Shaping a minibinder against the damage-inducible protein DinB

The surface covered by the binder lay on DinB, a damage-inducible protein from Ktedonobacterales, and it had three parts. Helices presented a mixture of aromatic and charged side chains, a stretch of strand and loop was rich in acidic residues, and a separate polar loop ran through arginine, serine, glycine and glutamine. The binder was a helical miniprotein of 91 residues.

The target sequence, possibly a single domain of the protein: MNTHTPLHLAKFYQGWDGYQQHLVKALAPLSAEQLSSQIAPHLRSAYTIAAHIIGARARWSYYVLKIGGDAMFEIGAWDRSGQPVRSAAELVQGLERTWDVLQQALAEWTPEDLDEMLEDVDDDGTVERMSRQWVIWHLIEHDIHHGGELSFVLGANKIPAIDL

The starting binder: SEKEEAKKLKERIEKLIEAAMEEIKEMLKSGDLTEKQRKRLQRKYERLQELLKELKKMKDDGDNKAELEEVKKLKHQVYFVIKRLGDDEDN

Here is the predicted structure of the unmutated complex.
């Protein structure tokens, strides 16, 4: 029984906080024109990649982790078709709001909470089972995967990218 | 007002459903899908068609609070269908 303070989990995941800061720093200074940058017409723009990072965080938080409430439901739509085009400041706000929800959960959860098995059920009755730990890992890998995609788009367009 | 709020929400949901159905159509054209992925997308498309039909049947009359709650339920059903649409390409 090694239950202890939120400090233990936050400490294990502190590298993710650093990556969040990299994402914010890369996005915050971008103009709408820079956000529209693409490598090719059929590849995602920097804007779309950023919105996807934010939207995925929100959807996994809302539907699977059950954290963050209705704000996460609304932000989870940000990368869908038909959404208003948001500024860099609004994207940063989305990163910070989704980050705050995740960090609060990591501050509150015990290591035993990470072992809890969650279910995600599709409309066709397909059941997927995963632990909270796996979901957190998946969000980390998702951030990094798309952060790399974002950096490639920015770098190809001679815009400062994520600097680790 | 709750009536105006319900009307705006219905319009937003209709656009969301139509956009999701179009995204699924484009995915189905790709040729990179497994049989399981194809069947799953087809079921999501059919479910979205049902939800769009339900949305269009909702009358814009009478009880503003009941209508708004009905639209909110449909919103959650739509989002349940699409919650991971597009996320699989990230793995």
């Amino acid at each position: 029984m090694n239950t202890h303070t939120p400090l233990h989990l936050a400490k294990f995941y502190q590298g993710w906080d650093g990556y969040q800061q990299h994402l914010v720093k890369a996005l915050a200074p971008l103009s709408a024109e820079q956000l529209s940058s693409q490598i090719a017409p059929h590849l995602r723009s920097a804007y779309t990649i950023a919105a996807h990072i934010i939207g995925a965080r929100a959807r996994w938080s809302y539907y699977v982790l059950k954290i963050g409430g209705d704000a996460m439901f609304e932000i989870g739509a940000w990368d869908r078709s038909g959404q208003p085009v948001r500024s860099a400041a609004e994207l940063v706000q989305g990163l910070e709001r989704t980050w705050d929800v995740l960090q609060q959960a990591l501050a509150e959860w015990t290591p035993e909470d990470l072992d809890e098995m969650l279910e995600d059920v599709d409309d066709d009755g397909t059941v997927e089972r995963m632990s909270r730990q796996w979901v957190i890992w998946h969000l980390i890998e998702h951030d990094i995967h798309h952060g790399g995609e974002l950096s490639f788009v920015l770098g190809a367009n001679k815009i400062p990218a994520i600097d680790l | 007002s709750e009536k105006e709020e319900a009307k705006k929400l219905k319009e937003r949901i209709e656009k969301l459903i139509e956009a999701a159905m179009e995204e699924i159509k484009e995915m189905l054209k790709s040729g990179d899908l497994t049989e399981k992925q194809r069947k799953r997308l087809q079921r999501k498309y059919e479910r979205l068609q049902e939800l769009l039909k339900e949305l269009k049947k909702m009358k814009d009359d009478g009880d503003n609070k009941a209508e708004l709650e009905e639209v909110k339920k449909l919103k959650h059903q739509v989002y349940f269908v699409i919650k991971r649409l597009g996320d699989d390409e990230d793995n």

All structures and binding changes here were computed, and none was measured. Each step applied one or two edits to the incumbent, meaning the best design so far. The first incumbent was the starting binder, which could not be placed reliably on the target.

Step 1 made the binder edit L85Q, upon which the complex was predicted to form less readily. A hydrophobic leucine in the loop after helix 3 became a polar amide. Neither version had a dependable position on the target, so no contact could explain the loss, and the edit was dropped.

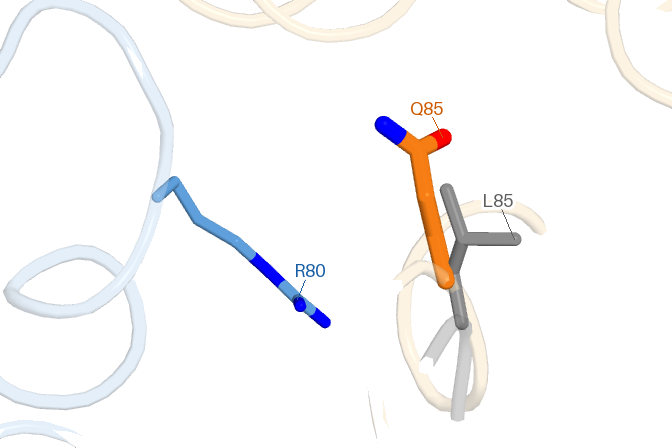
L85Q is shown with target R80, with the old side chain in gray, the new one in orange and the target in blue. These views use one predicted model apiece and draw its polar contacts as dashes; the text goes by what most predictions agree on, which may be fewer bonds.

Step 2 combined R43Y and R47E, and predicted affinity was compromised. Binder helix 2 gave up two positive charges for an aromatic ring and an acid. That might have suited an acidic target surface poorly, but without a settled pose this remained a guess. The incumbent stayed.

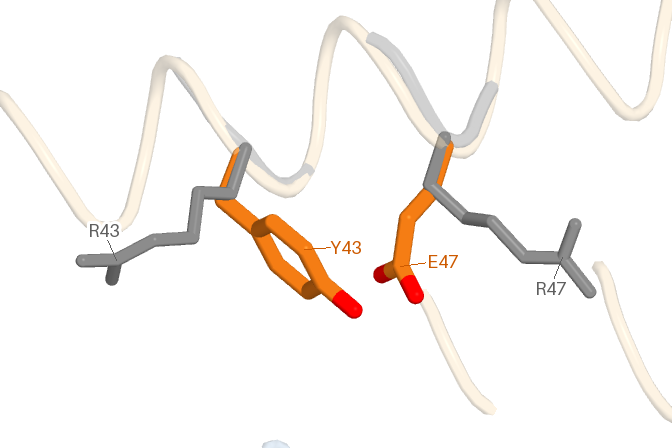
R43Y and R47E are shown with the old binder laid onto the new pose.

Step 3 paired R43Q with L85G, and modelled affinity diminished versus the incumbent. One edit neutralized a charge on helix 2, while the other removed a loop side chain and freed the backbone. The placement was still uncertain, neither edit could be blamed separately, and both were discarded.

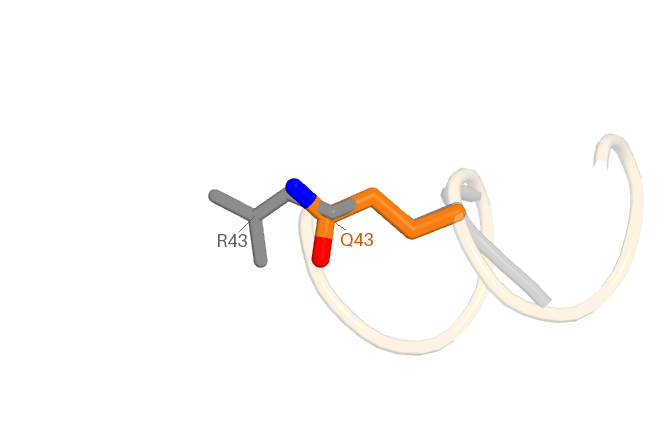
R43Q is shown with the old binder superimposed on the new pose.

Under L85E, in step 4, expected affinity for the target went down, again without a trustworthy pose. Glutamine, glutamate and, in a pair, glycine had now all fared worse than leucine at binder position 85. A preference for hydrophobic bulk was one possible reading, and the leucine remained.

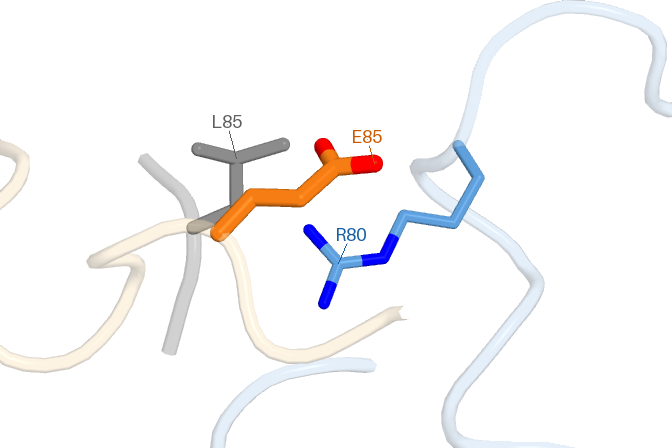
L85E is shown with target R80.

Relative to the incumbent, V81K in step 5 seemed to disfavor formation of the modelled complex. A small branched hydrophobe on helix 3 became a long, positively charged side chain. No reliable interface emerged to show why this hurt, and the valine was kept.

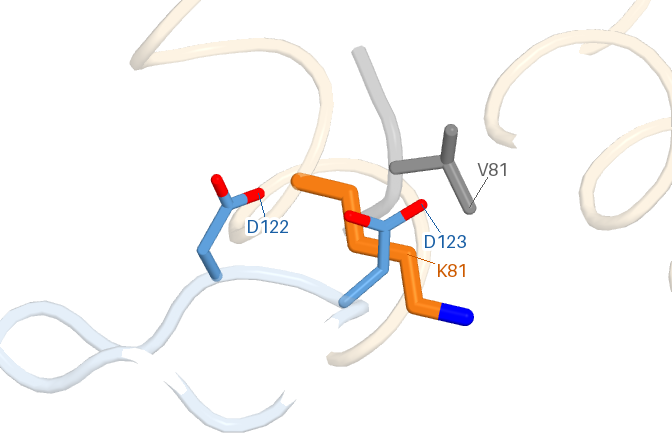
V81K is shown with target D122 and D123.

Upon R84V, in step 6, the complex was predicted to form less readily. This binder position, just past helix 3, lost both its reach and its positive charge. The binding geometry remained unresolved, so the cause was unclear, and the starting binder was still the incumbent.

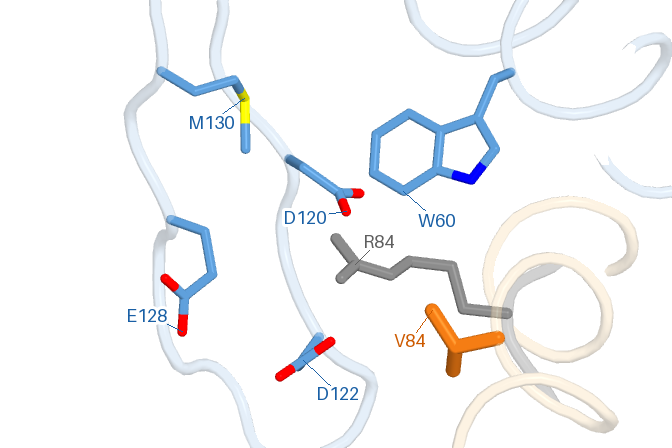
R84V is shown with target W60, D120, D122, E128 and M130.

Step 7 introduced R84K, and predicted affinity was greatly improved. The binder now took a well-defined pose, in which its K84 rested against target D120 and formed salt bridges with target D120 and E128. Arginine and lysine carry the same charge, so charge alone could not account for the difference. Lysine's compact ammonium group may have fitted among these strand carboxylates better than arginine's broad, flat guanidinium, although there was no reliable arginine pose for comparison. This design became the incumbent.

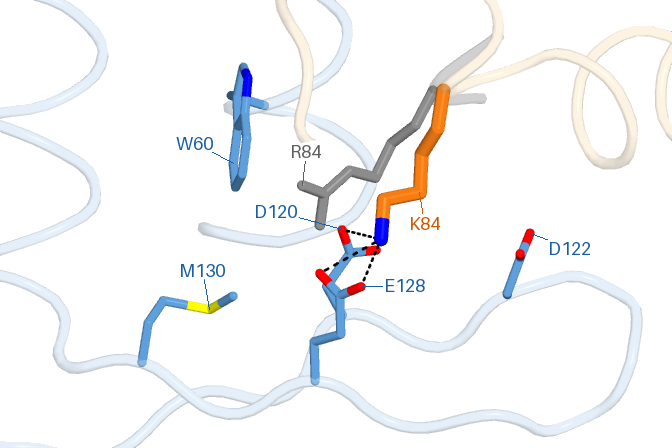
R84K is shown with target W60, D120, D122, E128 and M130.

Step 8 tried F80I, and modelled affinity diminished sharply versus the incumbent. On binder helix 3, F80 had lain against target Y63, D122 and D123, whereas isoleucine only grazed Y63 and D123. Both side chains are hydrophobic, which suggested that the ring's size and flat face were what bridged the target's helix and acidic stretch. New packing of binder L16 on target R80, and of binder K84 on target W60, did not compensate. F80 stayed.

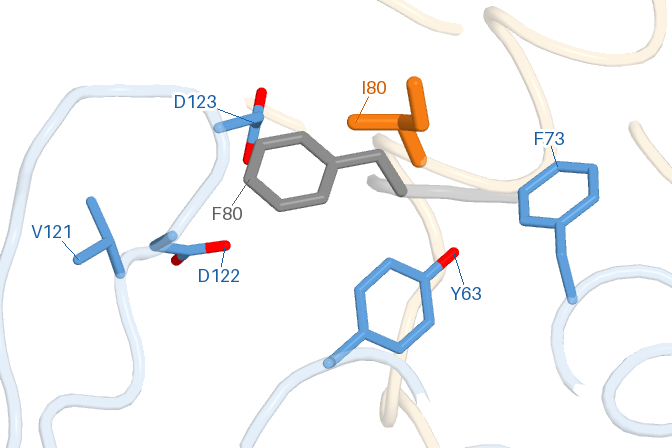
F80I is shown with target Y63, F73, V121, D122 and D123.

Under R40K and K83R together, in step 9, expected affinity went up. On binder helix 2, K40 kept the arginine's salt bridge to target D122. On helix 3, R83 preserved the lysine's packing against target Y63, its salt bridge to target D120 and its backbone-mediated hydrogen bonds with target R59 and V121, but lost one with target R80.

Elsewhere, binder L16 settled against target G82 and Q83, and binder A19 against target S81, while binder R12 left target G82 and binder Y79 left target R80. The gain may therefore have come from reseating helix 1 on the polar loop, though neither edit could be credited alone. Both were carried forward alongside R84K.

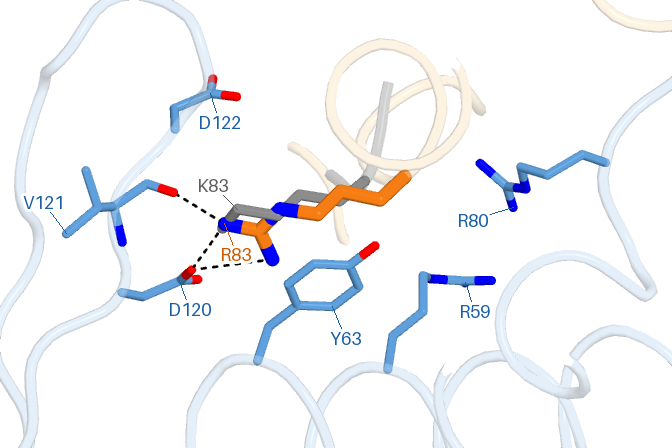
K83R is shown with target R59, Y63, R80, D120, V121 and D122.

Relative to this incumbent, E23D in step 10 was predicted to disfavor complex formation. The shorter acid on binder helix 1 still hydrogen-bonded to target S81. However, binder V81 and K84 lost their packing on target D123 and D122, respectively. Binder D87 gained salt bridges to target R59 and R80 but also approached the like charge of target D79. These indirect changes plausibly cost more than they returned, and the edit was rejected.

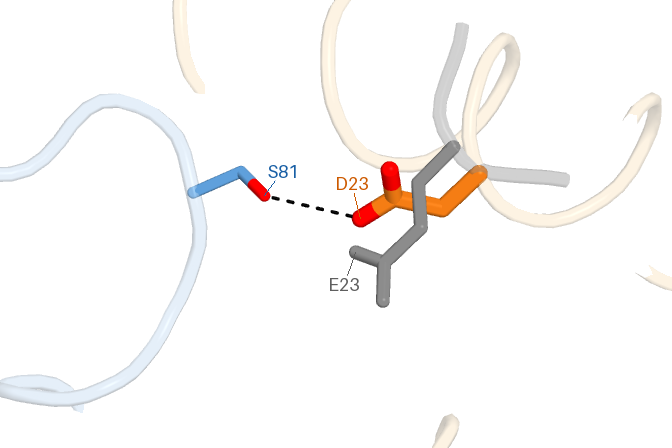
E23D is shown with target S81.

Upon E23D with D88K, in step 11, the modelled complex formed about as readily as the incumbent's. The hydrogen bond to target S81 persisted. In the binder's tail, D88 had only brushed target H52, K88 found no lasting partner, and N91 gained a backbone hydrogen bond to target H138. D88K may have offset the cost of E23D, but the pair offered no advantage and was not kept.

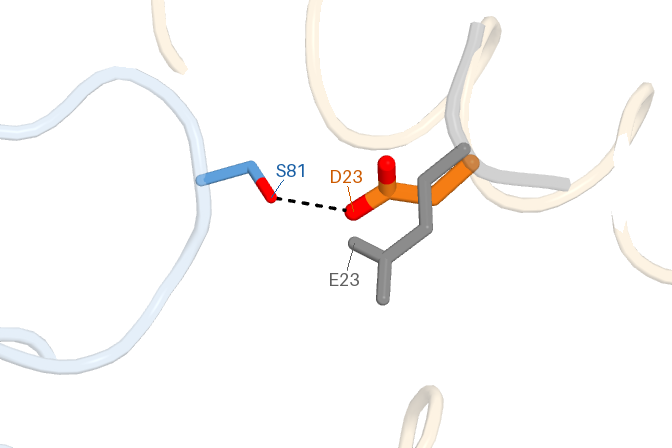
E23D, one edit of the pair, is shown with target S81.

Step 12 combined E23Q and D87Q, and predicted affinity was essentially unaltered. Binder Q23 maintained the hydrogen bond to target S81, so that contact apparently needed no negative charge. Binder D87 had made only glancing contact with target R44, and Q87 made no persistent contact at all. The incumbent was unchanged.

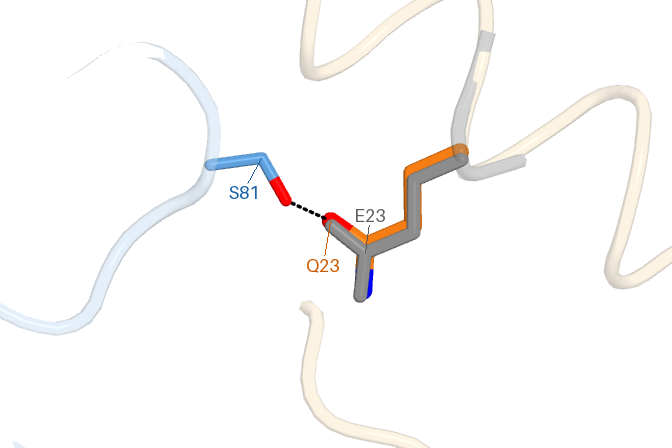
E23Q is shown with target S81.

Step 13 paired Q42E with D88K, and the incumbent's computed affinity was roughly retained. Binder position 42, on helix 2, had no stable target partner as either amide or acid, and position 88 again lost only its faint touch on target H52. Charge changes outside the working interface seemed to matter little here, and neither was adopted.

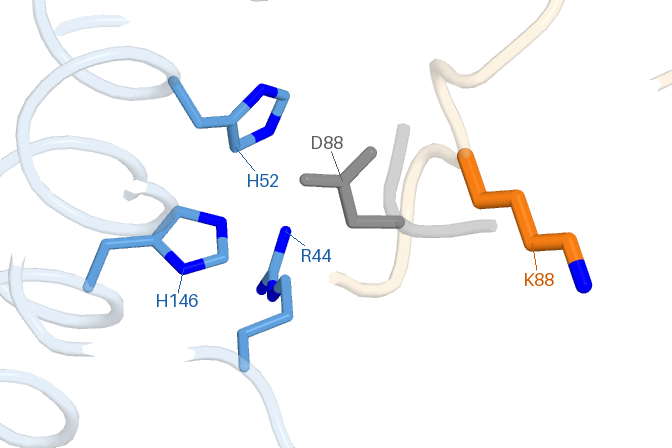
D88K is shown with target R44, H52 and H146.

Under R12Q and K75Q, in step 14, expected affinity went down. On binder helix 3, Q75 still leaned on target F73 but lacked the lysine's salt bridge to target E74. Binder position 12 had no steady contact before or after, yet L16 and A19 on the same helix lost their hold on the target's polar loop. Either the missing charge pair or the loosened helix 1 could have been responsible. Both edits were dropped.

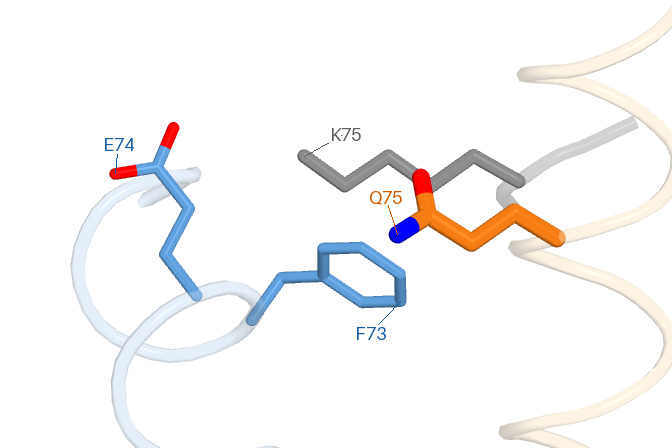
K75Q is shown with target F73 and E74.

Relative to the incumbent, E23D with F80A in step 15 was predicted to disfavor complex formation strongly. Binder D23 kept its bond to target S81, but alanine scarcely reached target Y63, D122 and D123, where the ring had packed. The pose shifted: binder R43 engaged target D122, D123 and D124, while binder L16 left the polar loop and binder K84 stopped packing on target D122. E23D may have contributed, but the large loss with F80I alone pointed to the missing ring as the likelier main cause. The incumbent stood.

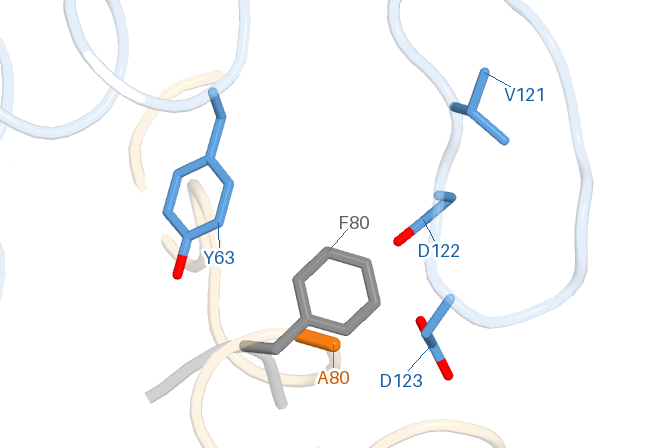
F80A is shown with target Y63, V121, D122 and D123.

Upon K40R with K84Y, in step 16, the modelled complex formed less readily. The restored binder R40 kept the salt bridge to target D122. In the incumbent, K84 had paired with target D120 and packed on target D122; tyrosine instead lay against target W60 and D120 and hydrogen-bonded to the latter. The pose moved, and helix 1 lost packing on the polar loop, although binder Y79 and R83 regained contact with target R80. A neutral hydroxyl was probably a poor substitute for a charge beside these acids, but the paired edits left that unproven. Neither was kept.

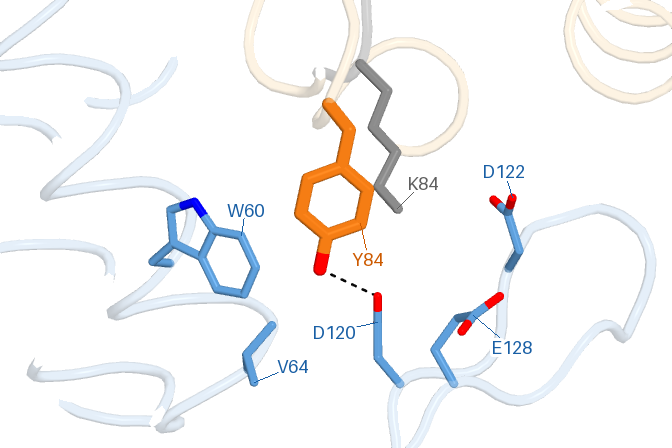
K84Y is shown with target W60, V64, D120, D122 and E128.

The best design overall was the incumbent from step 9, carrying R40K, K83R and R84K. It had a confidently modelled interface and was predicted to bind far better than the starting binder.

Its sequence: SEKEEAKKLKERIEKLIEAAMEEIKEMLKSGDLTEKQRKKLQRKYERLQELLKELKKMKDDGDNKAELEEVKKLKHQVYFVIRKLGDDEDN

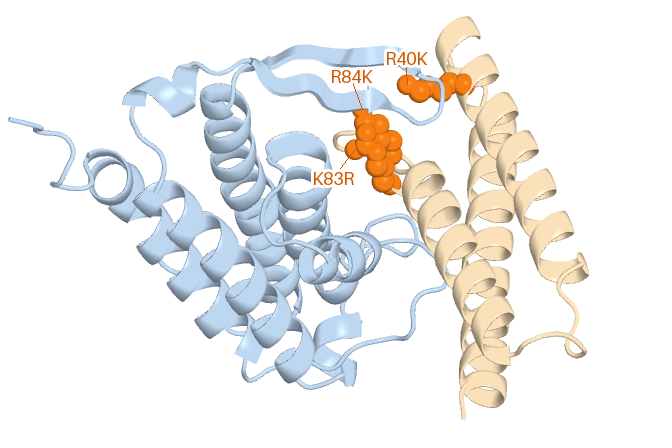
The whole final complex is shown with the target in pale blue, the binder in pale orange and the side chains changed by R40K, K83R and R84K as orange spheres.

The predictions favored a binder that met the target's acidic stretch with positive side chains. The clearest preference was lysine at binder position 84, facing target D120. Binder R83 also paired with target D120, while binder K40, R43 and K44 covered target D122 to D124; K40 and R83 were favored as a pair. Equally clear was the preference for a large aromatic side chain, phenylalanine, at binder position 80, against target Y63, D122 and D123.

Around that center, the favored design placed binder K75, H76 and Y79 on target F73, with K75 also pairing with target E74, and binder V81 on target D123. The target's polar loop was held by hydrophobic binder residues at 16, 19 and 82, a hydrogen-bonding side chain at 23, and backbone bonds from 82 and 85. Several of these supporting positions were never varied. The predictions argued against a smaller aliphatic residue at binder position 80, arginine or valine at 84 and aspartate alone at 23, and more tentatively against tyrosine at 84 or losing the charge at 75. Pairs that altered charge at binder positions 42, 87 and 88 brought no predicted gain over the incumbent.